Q: How does a small protein grip an exposed strand edge, where backbone groups need hydrogen-bond partners and charged side chains alternate with greasy ones? That is the problem posed by this META domain-containing protein from Rhodobacterales.

The target sequence: MRAAASLALALSLLSSVAMAGDLGPRLGPDGAWQVIELDGAEIAPSDNVVVSFNAGRISGNSGCNRFSGSYDLTRGLSFGGLAMTRMACPGRRGELEASFTAAMDRVNDWRFTDVEGAGTELQLLRDARPVLRALLQP

The starting minibinder, 63 residues long: MYRLVVELKDGKKKTVERPLENIEEAEKFFKKFLKENKDNIEKKKGEMFDGETSKEPVAILEV

Predicted complex (target, then binder):
Amino acid sequence: MRAAASLALALSLLSSVAMAGDLGPRLGPDGAWQVIELDGAEIAPSDNVVVSFNAGRISGNSGCNRFSGSYDLTRGLSFGGLAMTRMACPGRRGELEASFTAAMDRVNDWRFTDVEGAGTELQLLRDARPVLRALLQP
Amino acid sequence: MYRLVVELKDGKKKTVERPLENIEEAEKFFKKFLKENKDNIEKKKGEMFDGETSKEPVAILEV
């Protein structure tokens, strides 16, 4: 007689813990997320604000510069500082980068939500309130 | 993995997911969600499930 129930429970727990470096199996190949809202302001796809998570690293585009950094899940979610390319962007793109950087500095947790028929949404949080909302890129 | 299912006041169901190792941490997380979003949630409550395929909640949370 196999201990299938015990093995299934162990595999379930290991799957959750083993993927601690990623935000979950729904992130797609690289986990690229198109940001649609930042501190209550709508972000269009043409603004090119994108975040990806892979193996303890976060990377993407701030609307101006490409960025990368580390993330840590031990106390919710935190970022160890973002290294960015150093292109100067006038106007909106520079404002987006500043807003993005400030929002990411405040993040301390995360969740997924899904409303019937709308699809999966990633939310990065400060004290249970979303500071960033994103949709998985196709 | 724990998930919370709530009914919104427009009648739609919303699922909230947060991979957490233990049930007490999951309950704490989901109660914060309920408190922050209670104005949009029918009866200010949700059902918490363990895993994607479970059909029976492991807890009912209210705020």

A: The binder's second strand pairs with that edge, its K13, T15 and E17 making backbone hydrogen bonds to target E116, D114 and F112. Its helix lies against target R111 and R129. All structures and binding effects here are computed rather than measured, and may be mistaken. Each candidate mutates the parent sequence, the best binder so far, and is compared with it.

Q: Tell me plainly whether K13P with E21R is predicted to help or harm binding.

A: It harms predicted binding greatly, and no reliable complex emerges. Binder K13 shares a backbone hydrogen bond with target E116, whereas E21 has no steady partner. Proline lacks an amide hydrogen and distorts strands, so it is the likelier cause, though the mutations aren't separated.

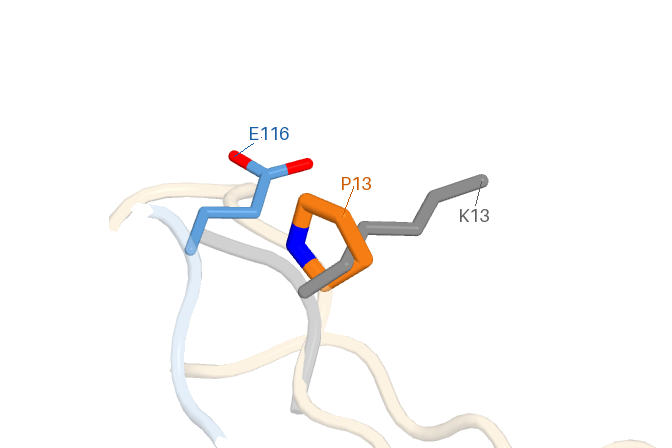
K13P near target E116, overlaid on the parent's pose, with the old side chain gray, the new one orange and target residues blue, as in every close-up. Here and below, any dashes link polar atoms that lie close in one sampled model; the discussion ignores those that don't recur across predictions.

Q: Is predicted binding lost with E21T and F33S?

A: Yes, it declines steeply. Binder position 21 stays out of contact. F33 rests against target R111, and serine replaces that broad contact with a hydrogen bond. Binder E36 also switches its salt bridge from target R129 to R111. Either shift may be costly.

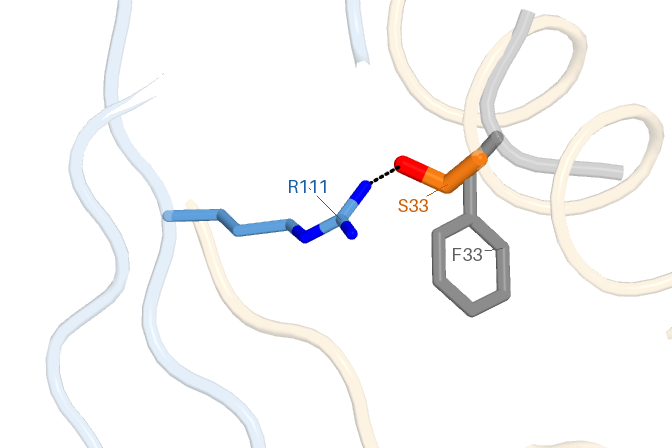
F33S beside target R111.

Q: Briefly: E36L and modelled binding?

A: The mutation impairs it severely, leaving the binder's placement uncertain. Binder E36 lies against target R129 and forms a salt bridge with it. Leucine cannot pair with that charge, which probably explains the loss.

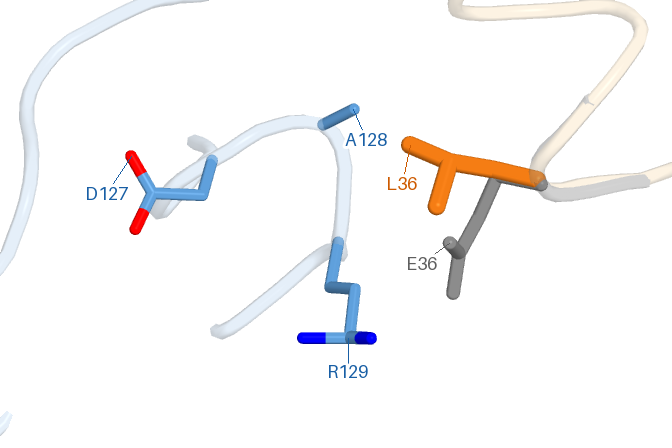
E36L overlaid on the parent's pose, near target D127, A128 and R129.

Q: My colleague expects the candidate with R18S and P19F to bind more poorly than the parent sequence. Do the predictions agree?

A: Yes, by a wide margin, with no dependable pose. Binder R18 forms a salt bridge with target D109 and hydrogen-bonds to the backbone of target W110, a residue that both R18 and P19 touch. Serine is short and uncharged, and phenylalanine removes proline's rigidity, so either could be responsible.

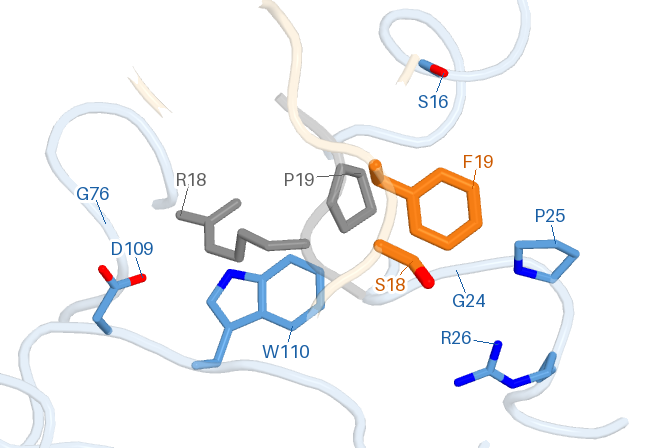
R18S and P19F overlaid on the parent's pose, near target R26, D109 and W110.

Q: Do K14L and F33D together help or harm in the model?

A: They help predicted binding, and this candidate becomes the parent sequence. Binder L14 keeps lysine's contact with target T113 but loses V115. D33 still touches target R111 and adds a salt bridge. Further along the helix, K32 reaches target D127 and A128, and N37 hydrogen-bonds to the A128 backbone. The charge pairing is a plausible cause, but neither mutation is tested alone.

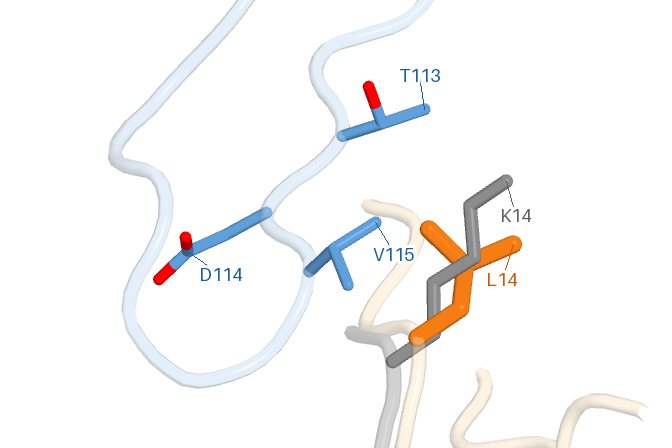
K14L beside target T113, D114 and V115.

Q: Does D33Y cost any predicted binding?

A: Yes, it declines. Tyrosine touches target R111 but cannot form the salt bridge, and binder K32 and N37 lose their links to target D127 and A128, respectively. This suggests that R111 is better served by a carboxylate than by a ring.

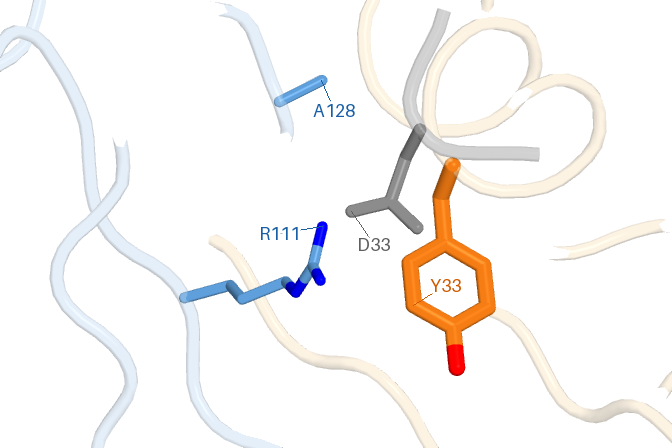
D33Y beside target R111 and A128.

Q: What about E36F and computed binding?

A: It impairs binding badly in the prediction. Phenylalanine spreads across target A128, R129 and P130, but the salt bridge to R129 goes, as does binder N37's hydrogen bond. As with leucine here, hydrophobic bulk seems a poor substitute for charge.

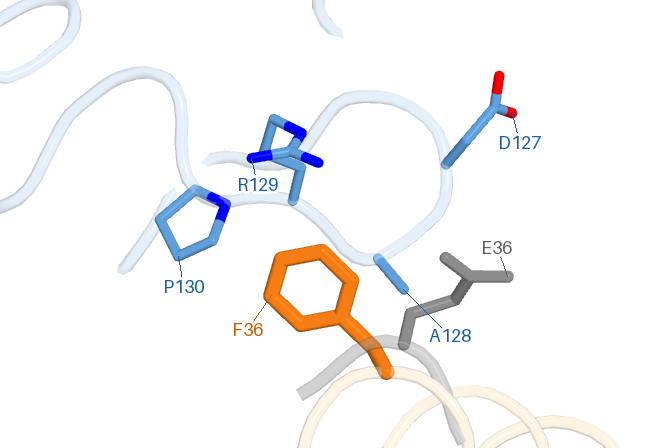
E36F beside target D127, A128, R129 and P130.

Q: Is my colleague right that E17R with F29M should model as a poorer binder than the parent sequence?

A: Yes, it is predicted to be far poorer. Binder R17 keeps the backbone bond to target F112 but loses the salt bridge to target R26. Binder F29, which starts out against target D109, R111 and L125, becomes a methionine that only grazes D109. Binder R18 also leaves target W110 and approaches the like-charged R111. The blame cannot be divided between the mutations.

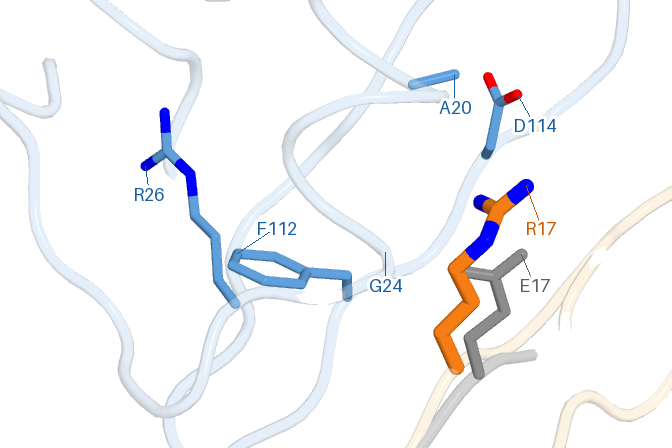
E17R near target R26, F112 and D114.

Q: Plainly, is E27K with E36L predicted to help or harm?

A: It harms modelled binding heavily, and the complex has no trustworthy arrangement. Binder E27 has no steady target contact, while E36L again removes the partner of target R129. Since E36L alone was so damaging earlier, it is probably enough to explain this.

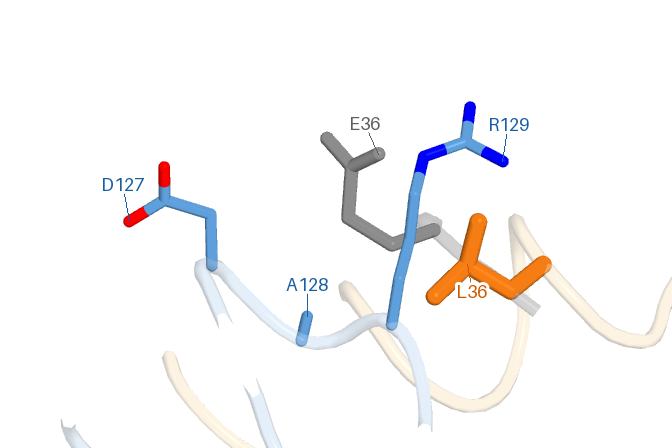
E36L near target D127, A128 and R129.

Q: Is binding lost with L14A, according to the model?

A: Yes, it is predicted to weaken. Binder L14 leans on target T113, while alanine touches V115 instead. A methyl group probably covers too little of this strand surface.

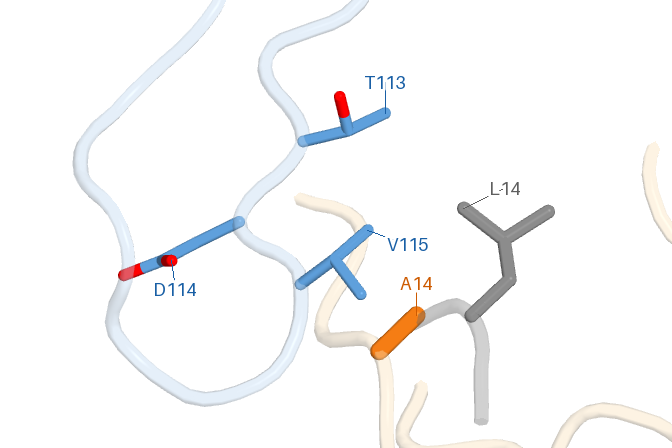
L14A beside target T113, D114 and V115.

Q: In brief, what do R18I and D33E do to predicted binding?

A: They impair it sharply, with no convincing docking. Isoleucine cannot keep binder R18's salt bridge to target D109. Glutamate preserves the charge facing target R111 but adds length. Losing the positive charge looks the larger disturbance, though the pairing leaves that open.

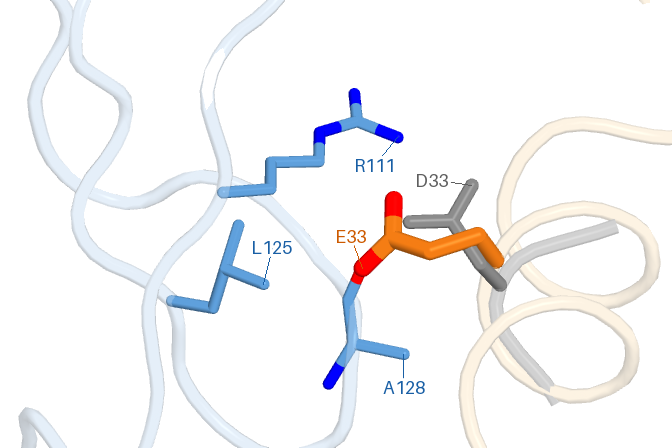
D33E overlaid on the parent's pose, near target R111, L125 and A128.

Q: My colleague thinks L14K with R18K will be predicted to bind more poorly. Your opinion?

A: No, it is predicted to bind more strongly, and both mutations carry forward. Binder K14, the original residue, touches target T113 and V115 again, despite sitting near the positive R111. K18 retains arginine's interactions with target D109 and W110. The wider contact at position 14 may help, but neither mutation can be credited separately.

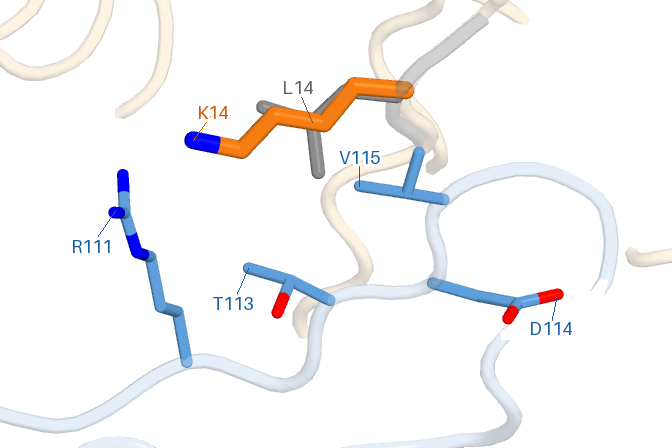
L14K beside target R111, T113, D114 and V115.

Q: Tell me whether K14R helps or harms the modelled binding.

A: It does great harm to predicted binding. Arginine has the same target neighbours as lysine, so the local contacts don't explain it. On the binder's helix, however, K32, D33 and N37 lose contacts with target D127, R111 and A128. Perhaps the larger cationic group disturbs R111.

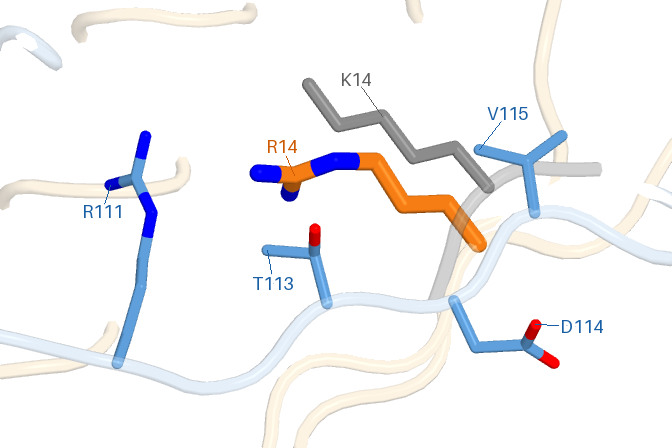
K14R beside target R111, T113, D114 and V115.

Q: Is any predicted binding lost with K13R?

A: No, it is essentially preserved, and the parent sequence stays. Binder R13 keeps the backbone pairing with target E116. This position seems to work mainly through its backbone, which arginine preserves and proline would not.

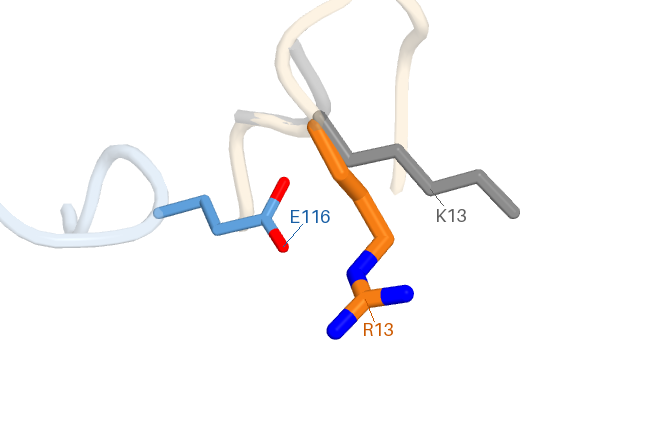
K13R beside target E116.

Q: Briefly: E17M and predicted binding?

A: It improves it, giving a new parent sequence. Binder M17 gives up the salt bridge to target R26, keeps the backbone bond to F112, and lays its side chain against target F112 and T113. Binder P19 also gains contact with target L27. Flexible nonpolar contact apparently outweighs the charge pair here.

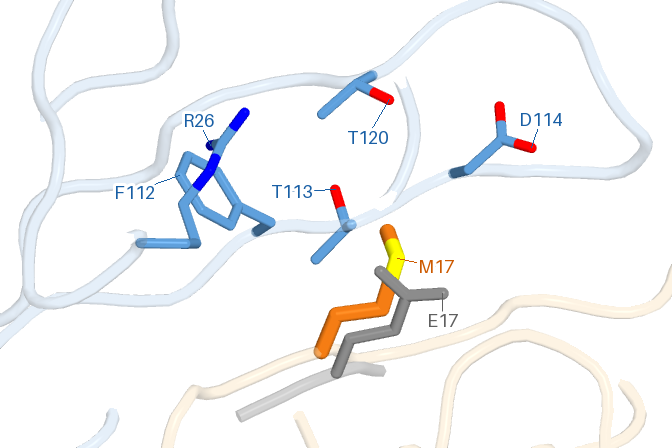
E17M beside target R26, F112, T113 and D114.

Q: Would the predictions back my colleague, who expects L8I with M17F to bind more poorly than the parent sequence?

A: Yes, predicted binding is weaker. Binder L8 sits against target V115, which isoleucine hardly reaches. F17 keeps methionine's contacts with target F112 and T113, but binder P19 loses target R26 and L27. Either the branching at position 8 or the rigid ring at 17 could spoil the fit.

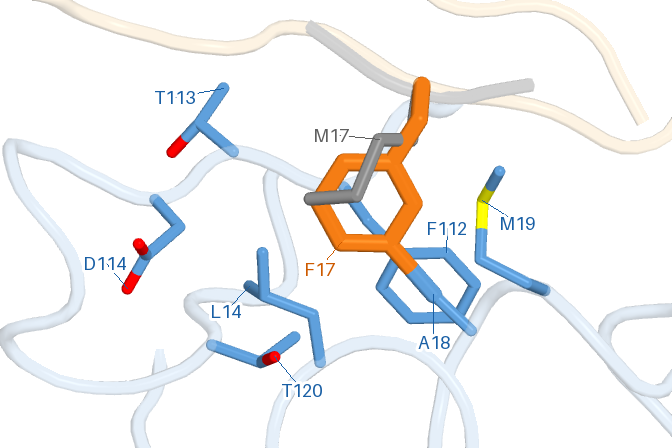
M17F near target F112, T113 and D114, with the parent binder overlaid on the new pose.

Q: Are M17Y and P19A expected to help or harm?

A: They harm predicted binding. Binder Y17 still meets target F112 but loses T113. A19 keeps target W110 while losing proline's contacts with R26 and L27. Both positions cover less of the target, so either may contribute.

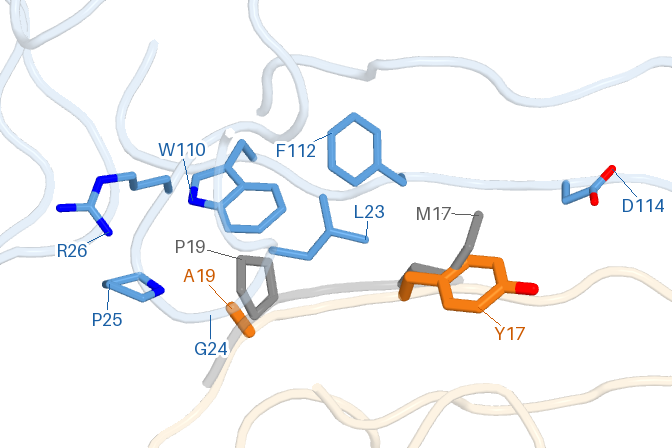
M17Y and P19A near target R26, W110, F112 and D114.

Q: Does computed binding fall with N37Q?

A: Yes, predicted binding falls a long way. Binder N37 hydrogen-bonds to the backbone of target A128, whereas glutamine finds no steady partner, and binder K32 loses A128 too. One extra methylene probably carries the amide out of position.

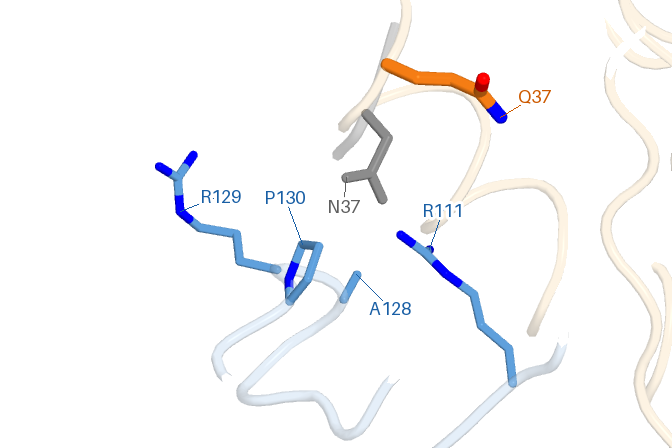
N37Q near target R111, A128, R129 and P130.

Q: And D33W with E52P, in the prediction?

A: They impair modelled binding drastically, and no pose is credible. Tryptophan removes binder D33's salt bridge to target R111 and adds bulk, echoing the tyrosine result. Binder E52 lies in a loop without steady target contact, though proline there could affect the fold.

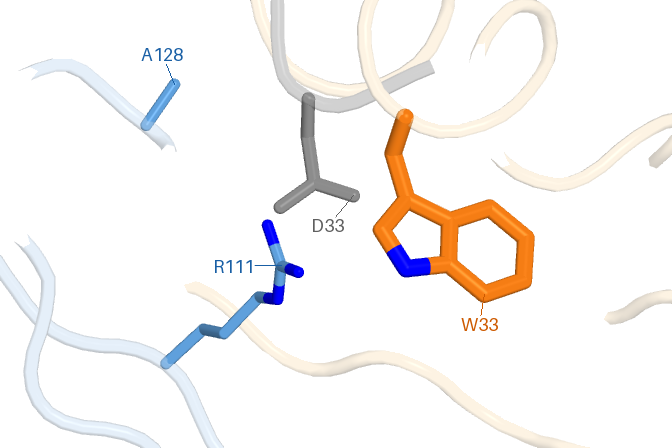
D33W near target R111 and A128.

Q: Which sequence comes out best overall?

A: The one carrying E17M, R18K and F33D. It is predicted to bind far better than the starting design, with a confidently modelled interface.

Its sequence: MYRLVVELKDGKKKTVMKPLENIEEAEKFFKKDLKENKDNIEKKKGEMFDGETSKEPVAILEV

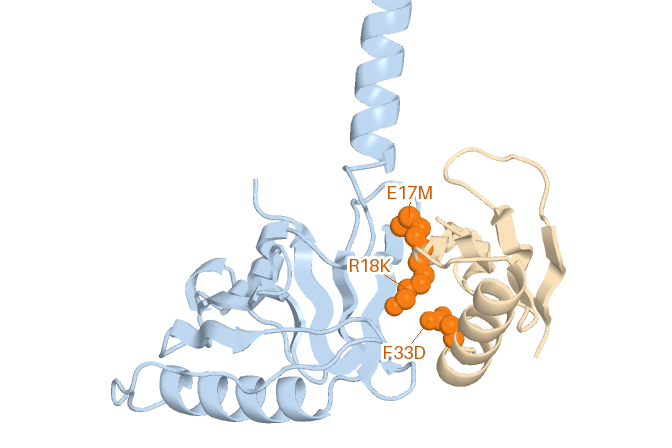
The whole final complex, with the target pale blue, the binder pale orange and side chains that differ from the start as orange spheres.

Q: So what does this target want from a binder?

A: The predictions favor an unbroken strand pairing through binder positions 13, 15 and 17. Along that strand, they favor lysine at 14 over target T113 and V115, methionine at 17 against F112 and T113, and a positive side chain at 18 for D109. The best design also keeps L8 against target V115 and P19 against R26, L27 and W110, though neither is tested alone.

On the binder's helix, they favor aspartate at 33 for target R111, glutamate at 36 for R129, and asparagine at 37 for the A128 backbone. They disfavor hydrophobic replacements for those acids, and probably proline in the pairing strand and neutral residues at 18. Even conservative swaps need care, since arginine at 14 and glutamine at 37 both bring large predicted losses.